The target is a tetratricopeptide repeat protein from Orientia tsutsugamushi.

Target sequence: MFKYRPDFLDAYNNKGTALYILEQYQDAIENFDFDIKYQPDFSDAYNNKGIALNKLRQHQEAVESCNLAIKYDSDNVYAYQLANELAKKIKKSNLRIITD

Starting minibinder sequence: DEEEEEAADLPSDEEAAQEYVQEALARLLEEIRAKGPSSEERVDRLAEALAEIQEELRSKGLRPRDLMPFLINFF

A model of the two together, with the target as the first chain:
């Protein structure tokens, strides 16, 4: 049911979140990327990366990360919310609409 | 964003967890803003505060929560 994950991956997620609070978005992304490296199917890490990328105004990369979050957990409502926000910011000719 | 009809017991656990997280994050963010300057050594302290919130959820019998999405409401 739940996957067990090593405690150090929780530490990377919390450190990334702390860096996000301190507005150090690139460093936050590096911590979420480390989380993804060791648990590549962890939806939350992809969504968190997307949130930080959106703050850096890297919207296309944020959408790609949101798509992976949805891929690995189709019930991750926060990923759908972020994707909808990003879709409004990005021209549709270059981006698939995720709301369908 | 539509309200859902649910059994009387089911939404209370999830709503309690969400309410606790929102209040705990609000207090944490207030403390960070009140102390003012960003600091590299505060990353570890803040990460510990986040872990304490998650442990409190666990001690209440609630599912551990990723706290990052709730921060969107504060930024």
């Amino acid at each position: 049911m739940f996957k067990y994950r090593p405690d150090f991956l929780d530490a990377y997620n919390n450190k990334g979140t702390a860096l996000y609070i301190l507005e150090q978005y690139q460093d936050a992304i590096e911590n979420f990327d480390f989380d993804i490296k060791y648990q590549p199917d962890f939806s939350d890490a992809y969504n968190n990366k997307g949130i930080a990328l959106n703050k850096l105004r890297q919207h296309q990369e944020a959408v790609e990360s949101c798509n992976l979050a949805i891929k690995y957990d189709s019930d991750n409502v926060y990923a759908y919310q972020l994707a909808n926000e990003l879709a409004k910011k990005i021209k549709k000719s270059n981006l698939r609409i995720i709301t369908d | 964003d539509e309200e859902e009809e649910e059994a009387a017991d089911l939404p209370s656990d999830e709503e309690a967890a969400q309410e606790y997280v929102q209040e705990a994050l609000a207090r944490l963010l207030e403390e960070i803003r009140a102390k003012g300057p960003s600091s590299e050594e505060r990353v570890d302290r803040l990460a510990e505060a986040l872990a304490e919130i998650q442990e409190e959820l666990r001690s209440k019998g609630l599912r551990p929560r990723d706290l990052m999405p709730f921060l969107i409401n504060f930024f």

Every structure and outcome here comes from computational prediction, with no affinity measured in the laboratory.

The first design combined A47H, Q54L and M68I. In the starting binder, A47 rested against target N14, Q54 hydrogen-bonded to it, and M68 lay among target T17, Y20, F32, N48 and I51. The design underperformed the start in silico. The binder shifted, with H47 reaching target N14 and K15, L54 only grazing N14, and I68 touching just N13. The shorter, branched isoleucine may have been a poor match for the site methionine had filled, though the lost hydrogen bond or the larger histidine could also have mattered.

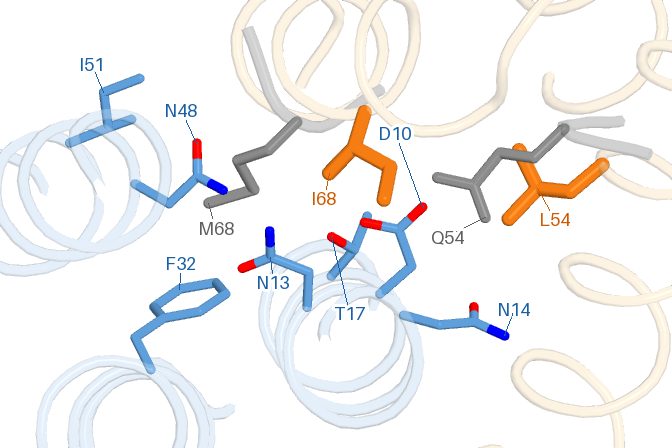
M68I and Q54L near target N13, N14, T17, N48 and I51, with old side chains in gray, new ones in orange and target residues in blue. Here and below, any dashes link polar atoms that lie close in one sampled model; a bond that most other predictions lack is treated as absent in the text.

The second design made P64R, P69A and L71V in helix 3 of the starting binder. P64 had no lasting contact, P69 touched target Y78, and L71 met target Y20 and I21. Predicted affinity rose, and this became the best design so far. In an adjusted pose, R64 formed a salt bridge with target D10 and lay against N13 and F42, while the binder's R65 paired with target D44. A69 kept the proline's contact, and V71 added target T17 to those of the leucine. Better charge pairing and a helix freed of two prolines were both plausible causes.

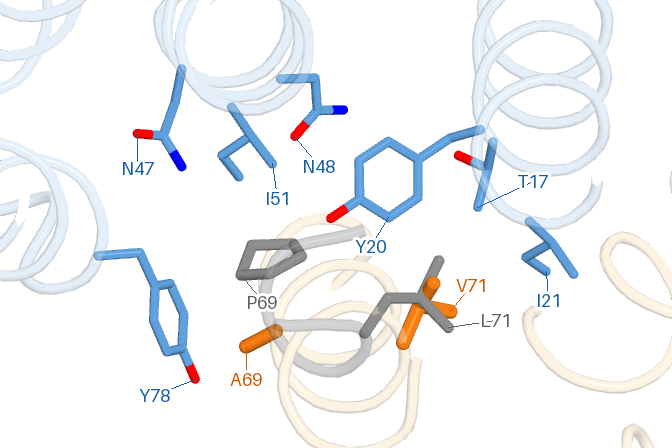
L71V and P69A beside target T17, Y20, I21 and Y78.

Next came A47L, R64T and R65H. A47 touched target N14 and R64 paired with target D10, while R65 bridged target D44 and D73 and leaned on N76 and Y78. This design ranked far worse than the best so far. As the binder moved, L47 spread over target N14, K15 and A18, T64 lost contact, and H65 met only target F42. Removing both arginines from an acidic surface probably cost more than the added leucine contacts could repay.

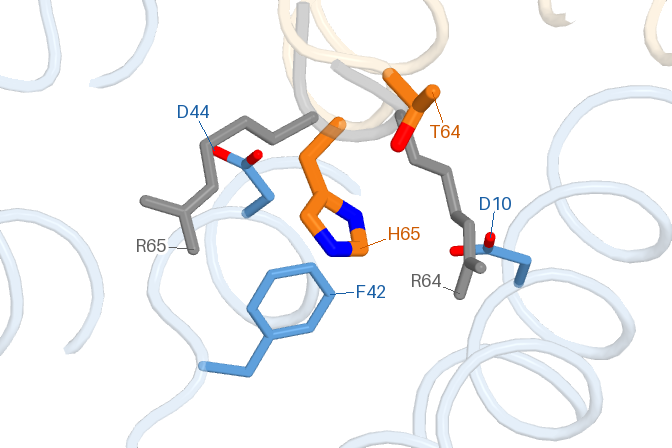
R65H and R64T near target D10, F42 and D44, with the old binder laid onto the new pose.

L46K, R65F and D66Y were then tried together. L46 covered target A18, I21 and L22, R65 held its two salt bridges, and D66 hydrogen-bonded to target Y78. Computed binding dropped sharply. The complex could not be modelled reliably, so the new contacts were unknown. A lysine facing a nonpolar patch and a phenylalanine replacing a paired charge both looked unfavorable on chemical grounds.

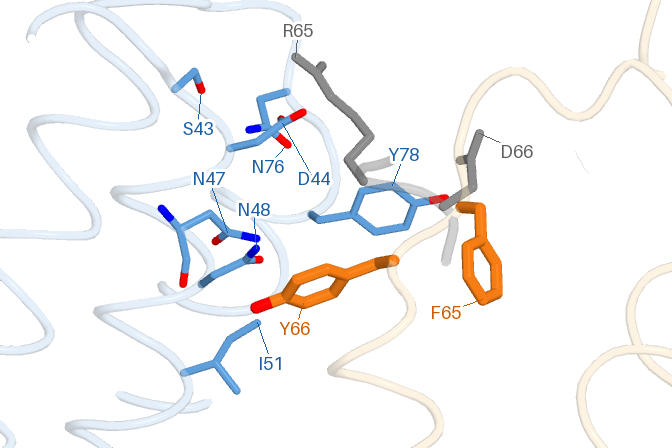
R65F and D66Y near target D44, N76 and Y78, with the variant laid onto the earlier design's pose.

The fifth design paired A47Y with I72K. The alanine sat against target N14, and the isoleucine against target Y20 and I51. The result was expected to be a weaker binder than the best design so far. Y47 reached target A11, N14 and K15, and K72 kept I51 while forming a salt bridge with target E85. However, the binder moved and R64 lost target D10. The bulky tyrosine may have pushed helix 2 out of place, or the lysine may have drawn helix 3 into a poorer position.

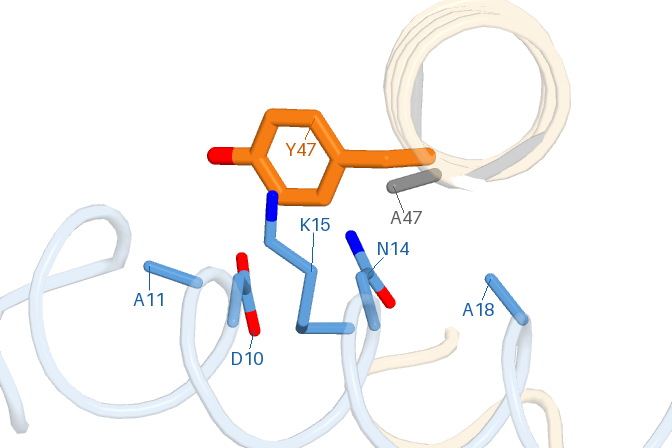
A47Y beside target A11, N14 and K15.

R64L and R65F replaced the two arginines that paired with target D10, D44 and D73. The design ranked worse. In the altered pose, both new side chains only brushed target F2, and F65 also grazed D44. The binder's D66 lost its hydrogen bond to target Y78 and came close to the like charge of target D44. With only these two positions changed, the result suggested that hydrophobic bulk could not stand in for the pair's positive charge.

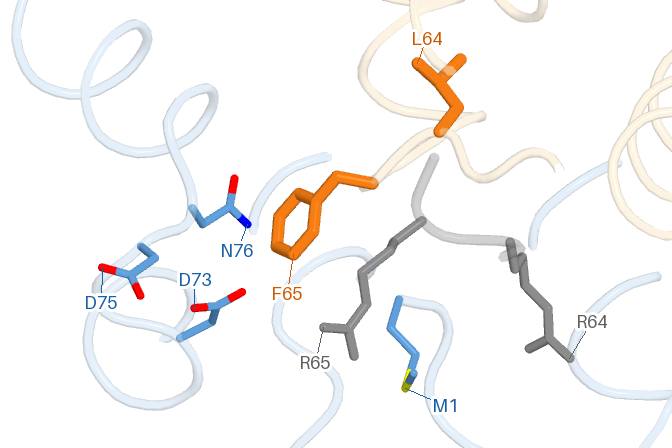
R65F and R64L near target M1, D73, D75 and N76, with the old binder laid onto the new pose.

Another design carried V43D, M68R and A69G. V43 lay against target K15 and L19, M68 against target T17, Y20, N48 and I51, and A69 against target Y78. Predicted affinity fell steeply, and no dependable placement of the binder emerged. Two charges had entered largely nonpolar contacts, and glycine could have loosened helix 3, but these effects could not be separated.

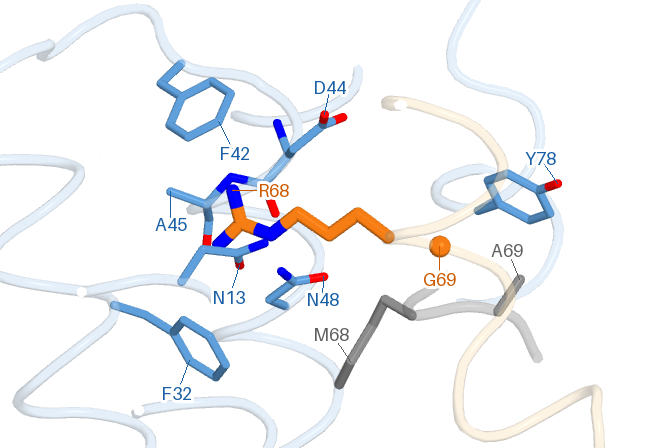
M68R and A69G near target F32, D44, N48 and Y78, with the variant laid onto the earlier design's pose.

The eighth design made R63K and R64L. R63 was a loop residue without a regular target partner, whereas R64 engaged target D10, N13 and F42. It underperformed the best design so far in silico. Neither replacement held a contact, the binder shifted, and D66 again approached target D44. Since R63K preserved the charge at a noncontacting position, losing R64 was the likelier cause.

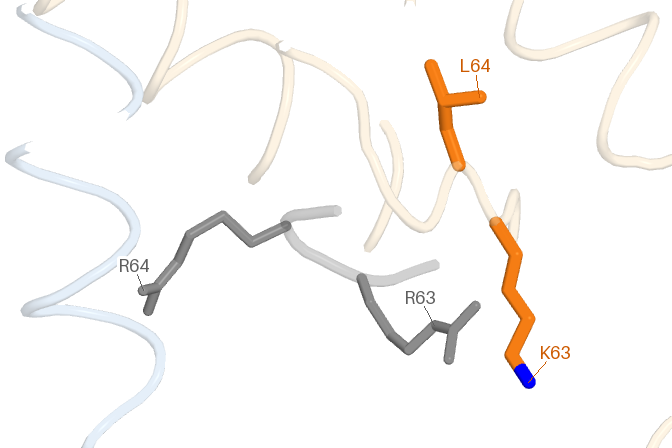
R64L and R63K, with the old binder laid onto the new pose and no target residue close enough to draw.

A51G and I72A shortened two side chains. A51 only skimmed target N14, while I72 contacted target Y20 and I51. Computed binding went up, and both substitutions joined the best design so far. G51 remained at the fringe of the interface, and A72 kept only I51. Elsewhere, the binder's L25 reached target I21, and the backbone of F75 hydrogen-bonded to target K55. Less bulk at 72 may have let the binder's end settle against the target, although the glycine's share was unknown.

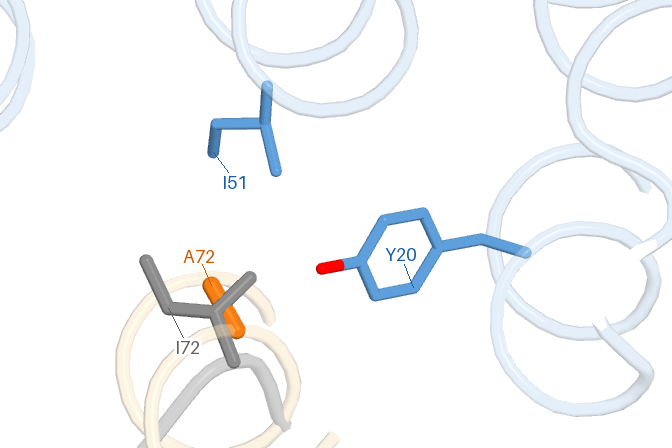
I72A beside target Y20 and I51.

The next design introduced L46Q, A47L and F75Y. L46 covered target A18, I21 and L22, A47 now touched target N14 and K15, and F75 rested on target I21 with its backbone bonded to K55. It was predicted to be a much weaker binder. The modelled arrangement was too uncertain to assign contacts. As with L46K, a polar group facing the nonpolar patch was a plausible problem, but A47L had also appeared in an earlier steep decline.

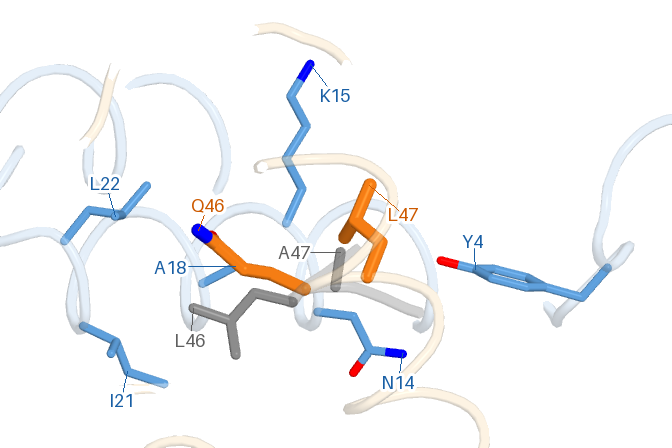
A47L and L46Q near target N14, K15, A18, I21 and L22.

V43A and K60L both fell in helix 2, where V43 touched target K15 and L19 and K60 had no persistent partner. The ranking was essentially unchanged, and neither was carried forward. A43 retained both contacts, L60 stayed clear of the target, and the binder's D44 gained a salt bridge with target K15. A small nonpolar side chain appeared sufficient at 43.

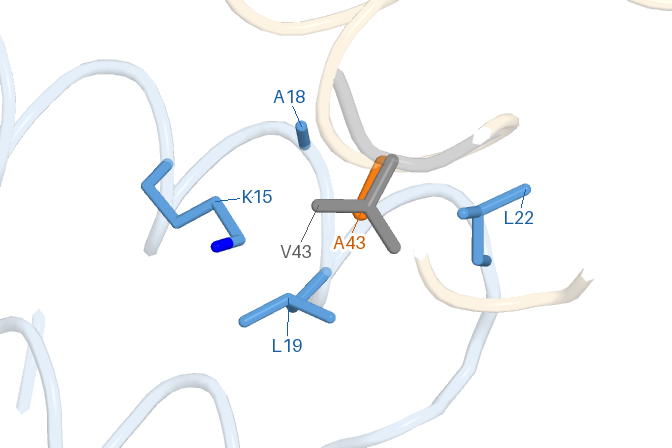
V43A near target K15, A18, L19 and L22.

The twelfth design combined M68G and A72F, one helical turn apart. M68 contacted target T17, Y20, N48 and I51, and A72 touched only I51. Predicted affinity held about level, so the best design so far was retained. G68 made no contact, but F72 took over the very residues methionine had covered. This suggested that the site could be filled from either position.

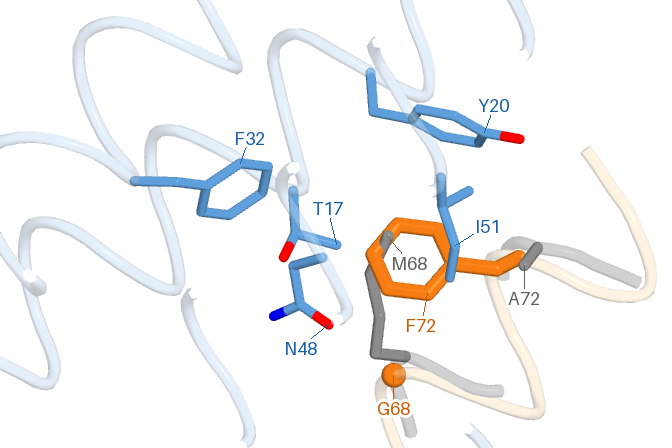
A72F and M68G beside target T17, Y20, F32, N48 and I51.

E6R, P37S and F70M changed two loop residues and one in helix 3, none in sustained contact with the target. This design outperformed the best so far in silico and replaced it. The new side chains also stayed off the target, so the contacts did not explain the gain.

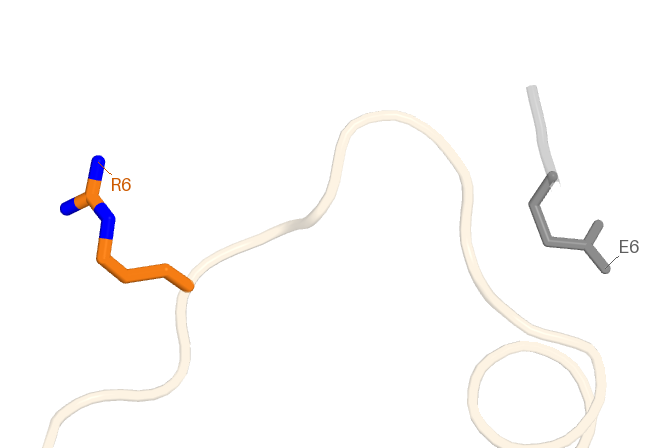
E6R, with the old binder laid onto the new pose and no target residue near enough to show.

A7E and F74A followed, in the opening loop and helix 3, where neither original residue had a stable target contact. Computed binding stayed about the same, and the pair was not kept. Neither replacement engaged the target, consistent with both positions lying outside the interface.

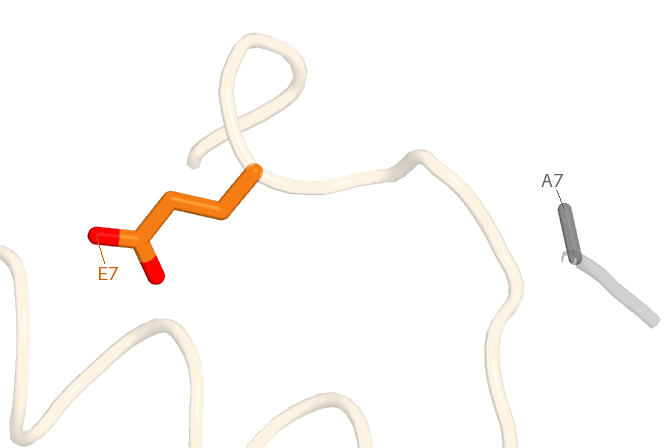
A7E, with the old binder laid onto the new pose and no target residue within drawing range.

The fifteenth design made L29I, R42T and V43A. L29 touched target I21, R42 grazed target L22, and V43 now reached target K15, L19 and L22. It ranked worse than the best design so far. I29 nearly lost I21, and A43 gave up L22, which T42 now contacted. Because V43A had been tolerated earlier, suspicion fell more on the reduced cover of I21 or the loss of the arginine.

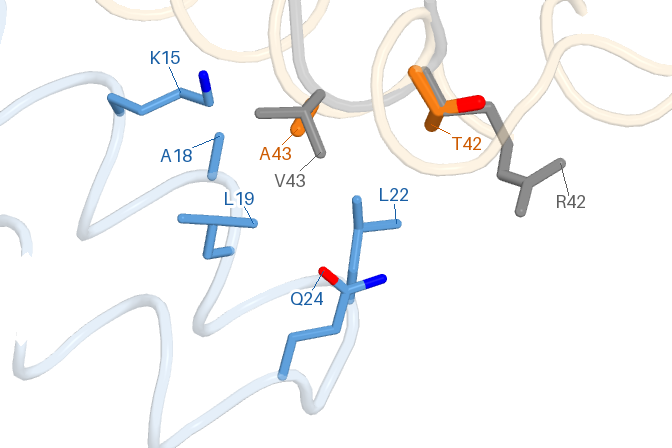
V43A and R42T near target K15, L19, L22 and Q24.

P11A, Y20K and R42T came next. The binder's P11 and its own Y20, in helix 1, made no consistent target contact, and R42 just reached target L22. Computed binding went down a long way. A11 and K20 remained off the interface and T42 rested on L22, which left the size of the drop unexplained. Replacing the tyrosine might have disturbed the binder's own fold.

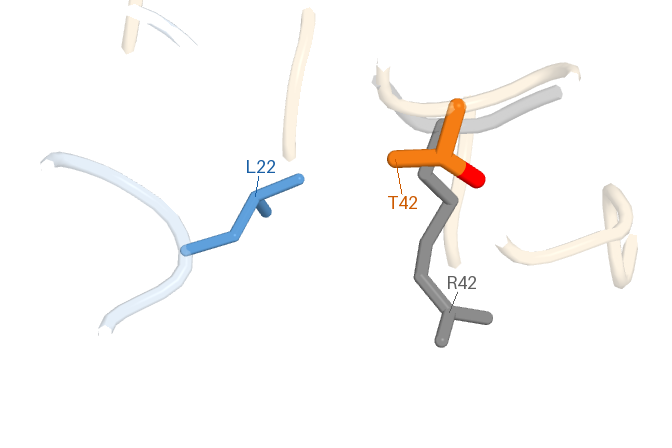
R42T beside target L22.

Another design paired L50T with R64K. L50 spanned target N14, T17, A18 and I21, and R64 formed its salt bridge with target D10. It underperformed in silico by a wide margin. T50 kept only N14, K64 held no contact, and the binder's R65 lost target D44. Threonine was probably too short and polar to cover the patch, and lysine, despite its charge, did not reproduce the arginine's pairing.

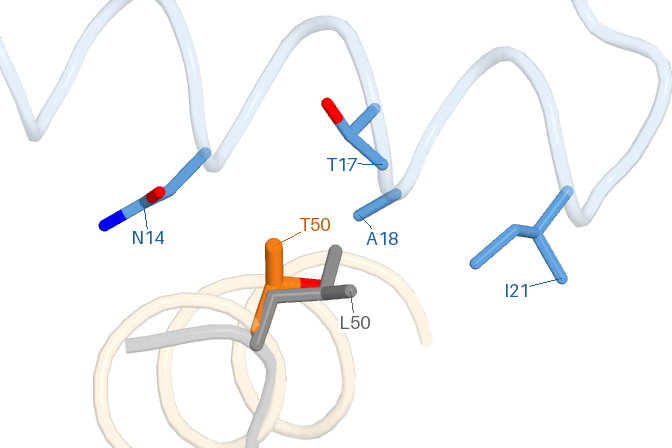
L50T near target N14, T17, A18 and I21.

L46V and A72M changed the leucine over target A18, I21 and L22 and the alanine beside target I51. Predicted affinity fell relative to the best design so far. V46 no longer reached I21. M72 contacted target T17, Y20, F32, N48 and I51, with a backbone hydrogen bond to Y20, but the binder's M68 lost Y20, N48 and I51. The two methionines seemed to compete for one site, so the new contacts may have done little to offset the shorter side chain at 46.

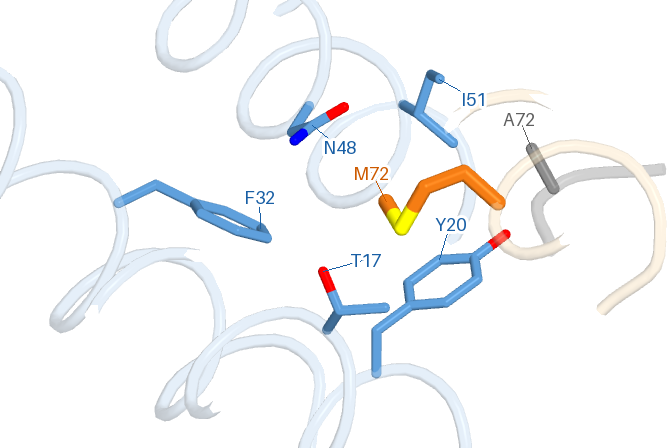
A72M among target T17, Y20, F32, N48 and I51.

The best design overall was the thirteenth, which carried E6R, P37S, A51G, P64R, P69A, F70M, L71V and I72A. It ranked far better than the start, and its interface was predicted with confidence.

Final sequence: DEEEERAADLPSDEEAAQEYVQEALARLLEEIRAKGSSSEERVDRLAEALGEIQEELRSKGLRRRDLMAMVANFF

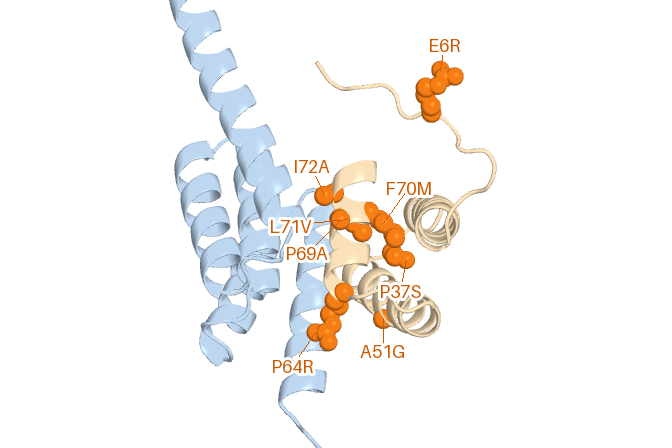
The final complex, with the target in pale blue, the binder in pale orange and the side chains that differ from the start as orange spheres.

The predictions favored nonpolar cover over target T17, A18, Y20, I21 and L22, centered on the binder's L46 and L50 and supported by L25, L29, V71 and F75. They also favored a small nonpolar residue at 43 and alanine at 47. The site formed by target T17, Y20, N48 and I51 appeared to want one large hydrophobic side chain, either M68 with A72 or, about equally, F72 with G68. On the acidic side, the preferred arrangement had R64 facing target D10, R65 facing target D44 and D73, and D66 and A69 beside target Y78.

The changes to avoid, according to the predictions, were shorter or polar residues at 46 and 50, bulk at 47, charge at 68 or 72, large side chains at both 68 and 72, and replacement of R64 or R65, even by lysine at 64. Every design changed several residues at once, so these preferences remained inferences from combinations.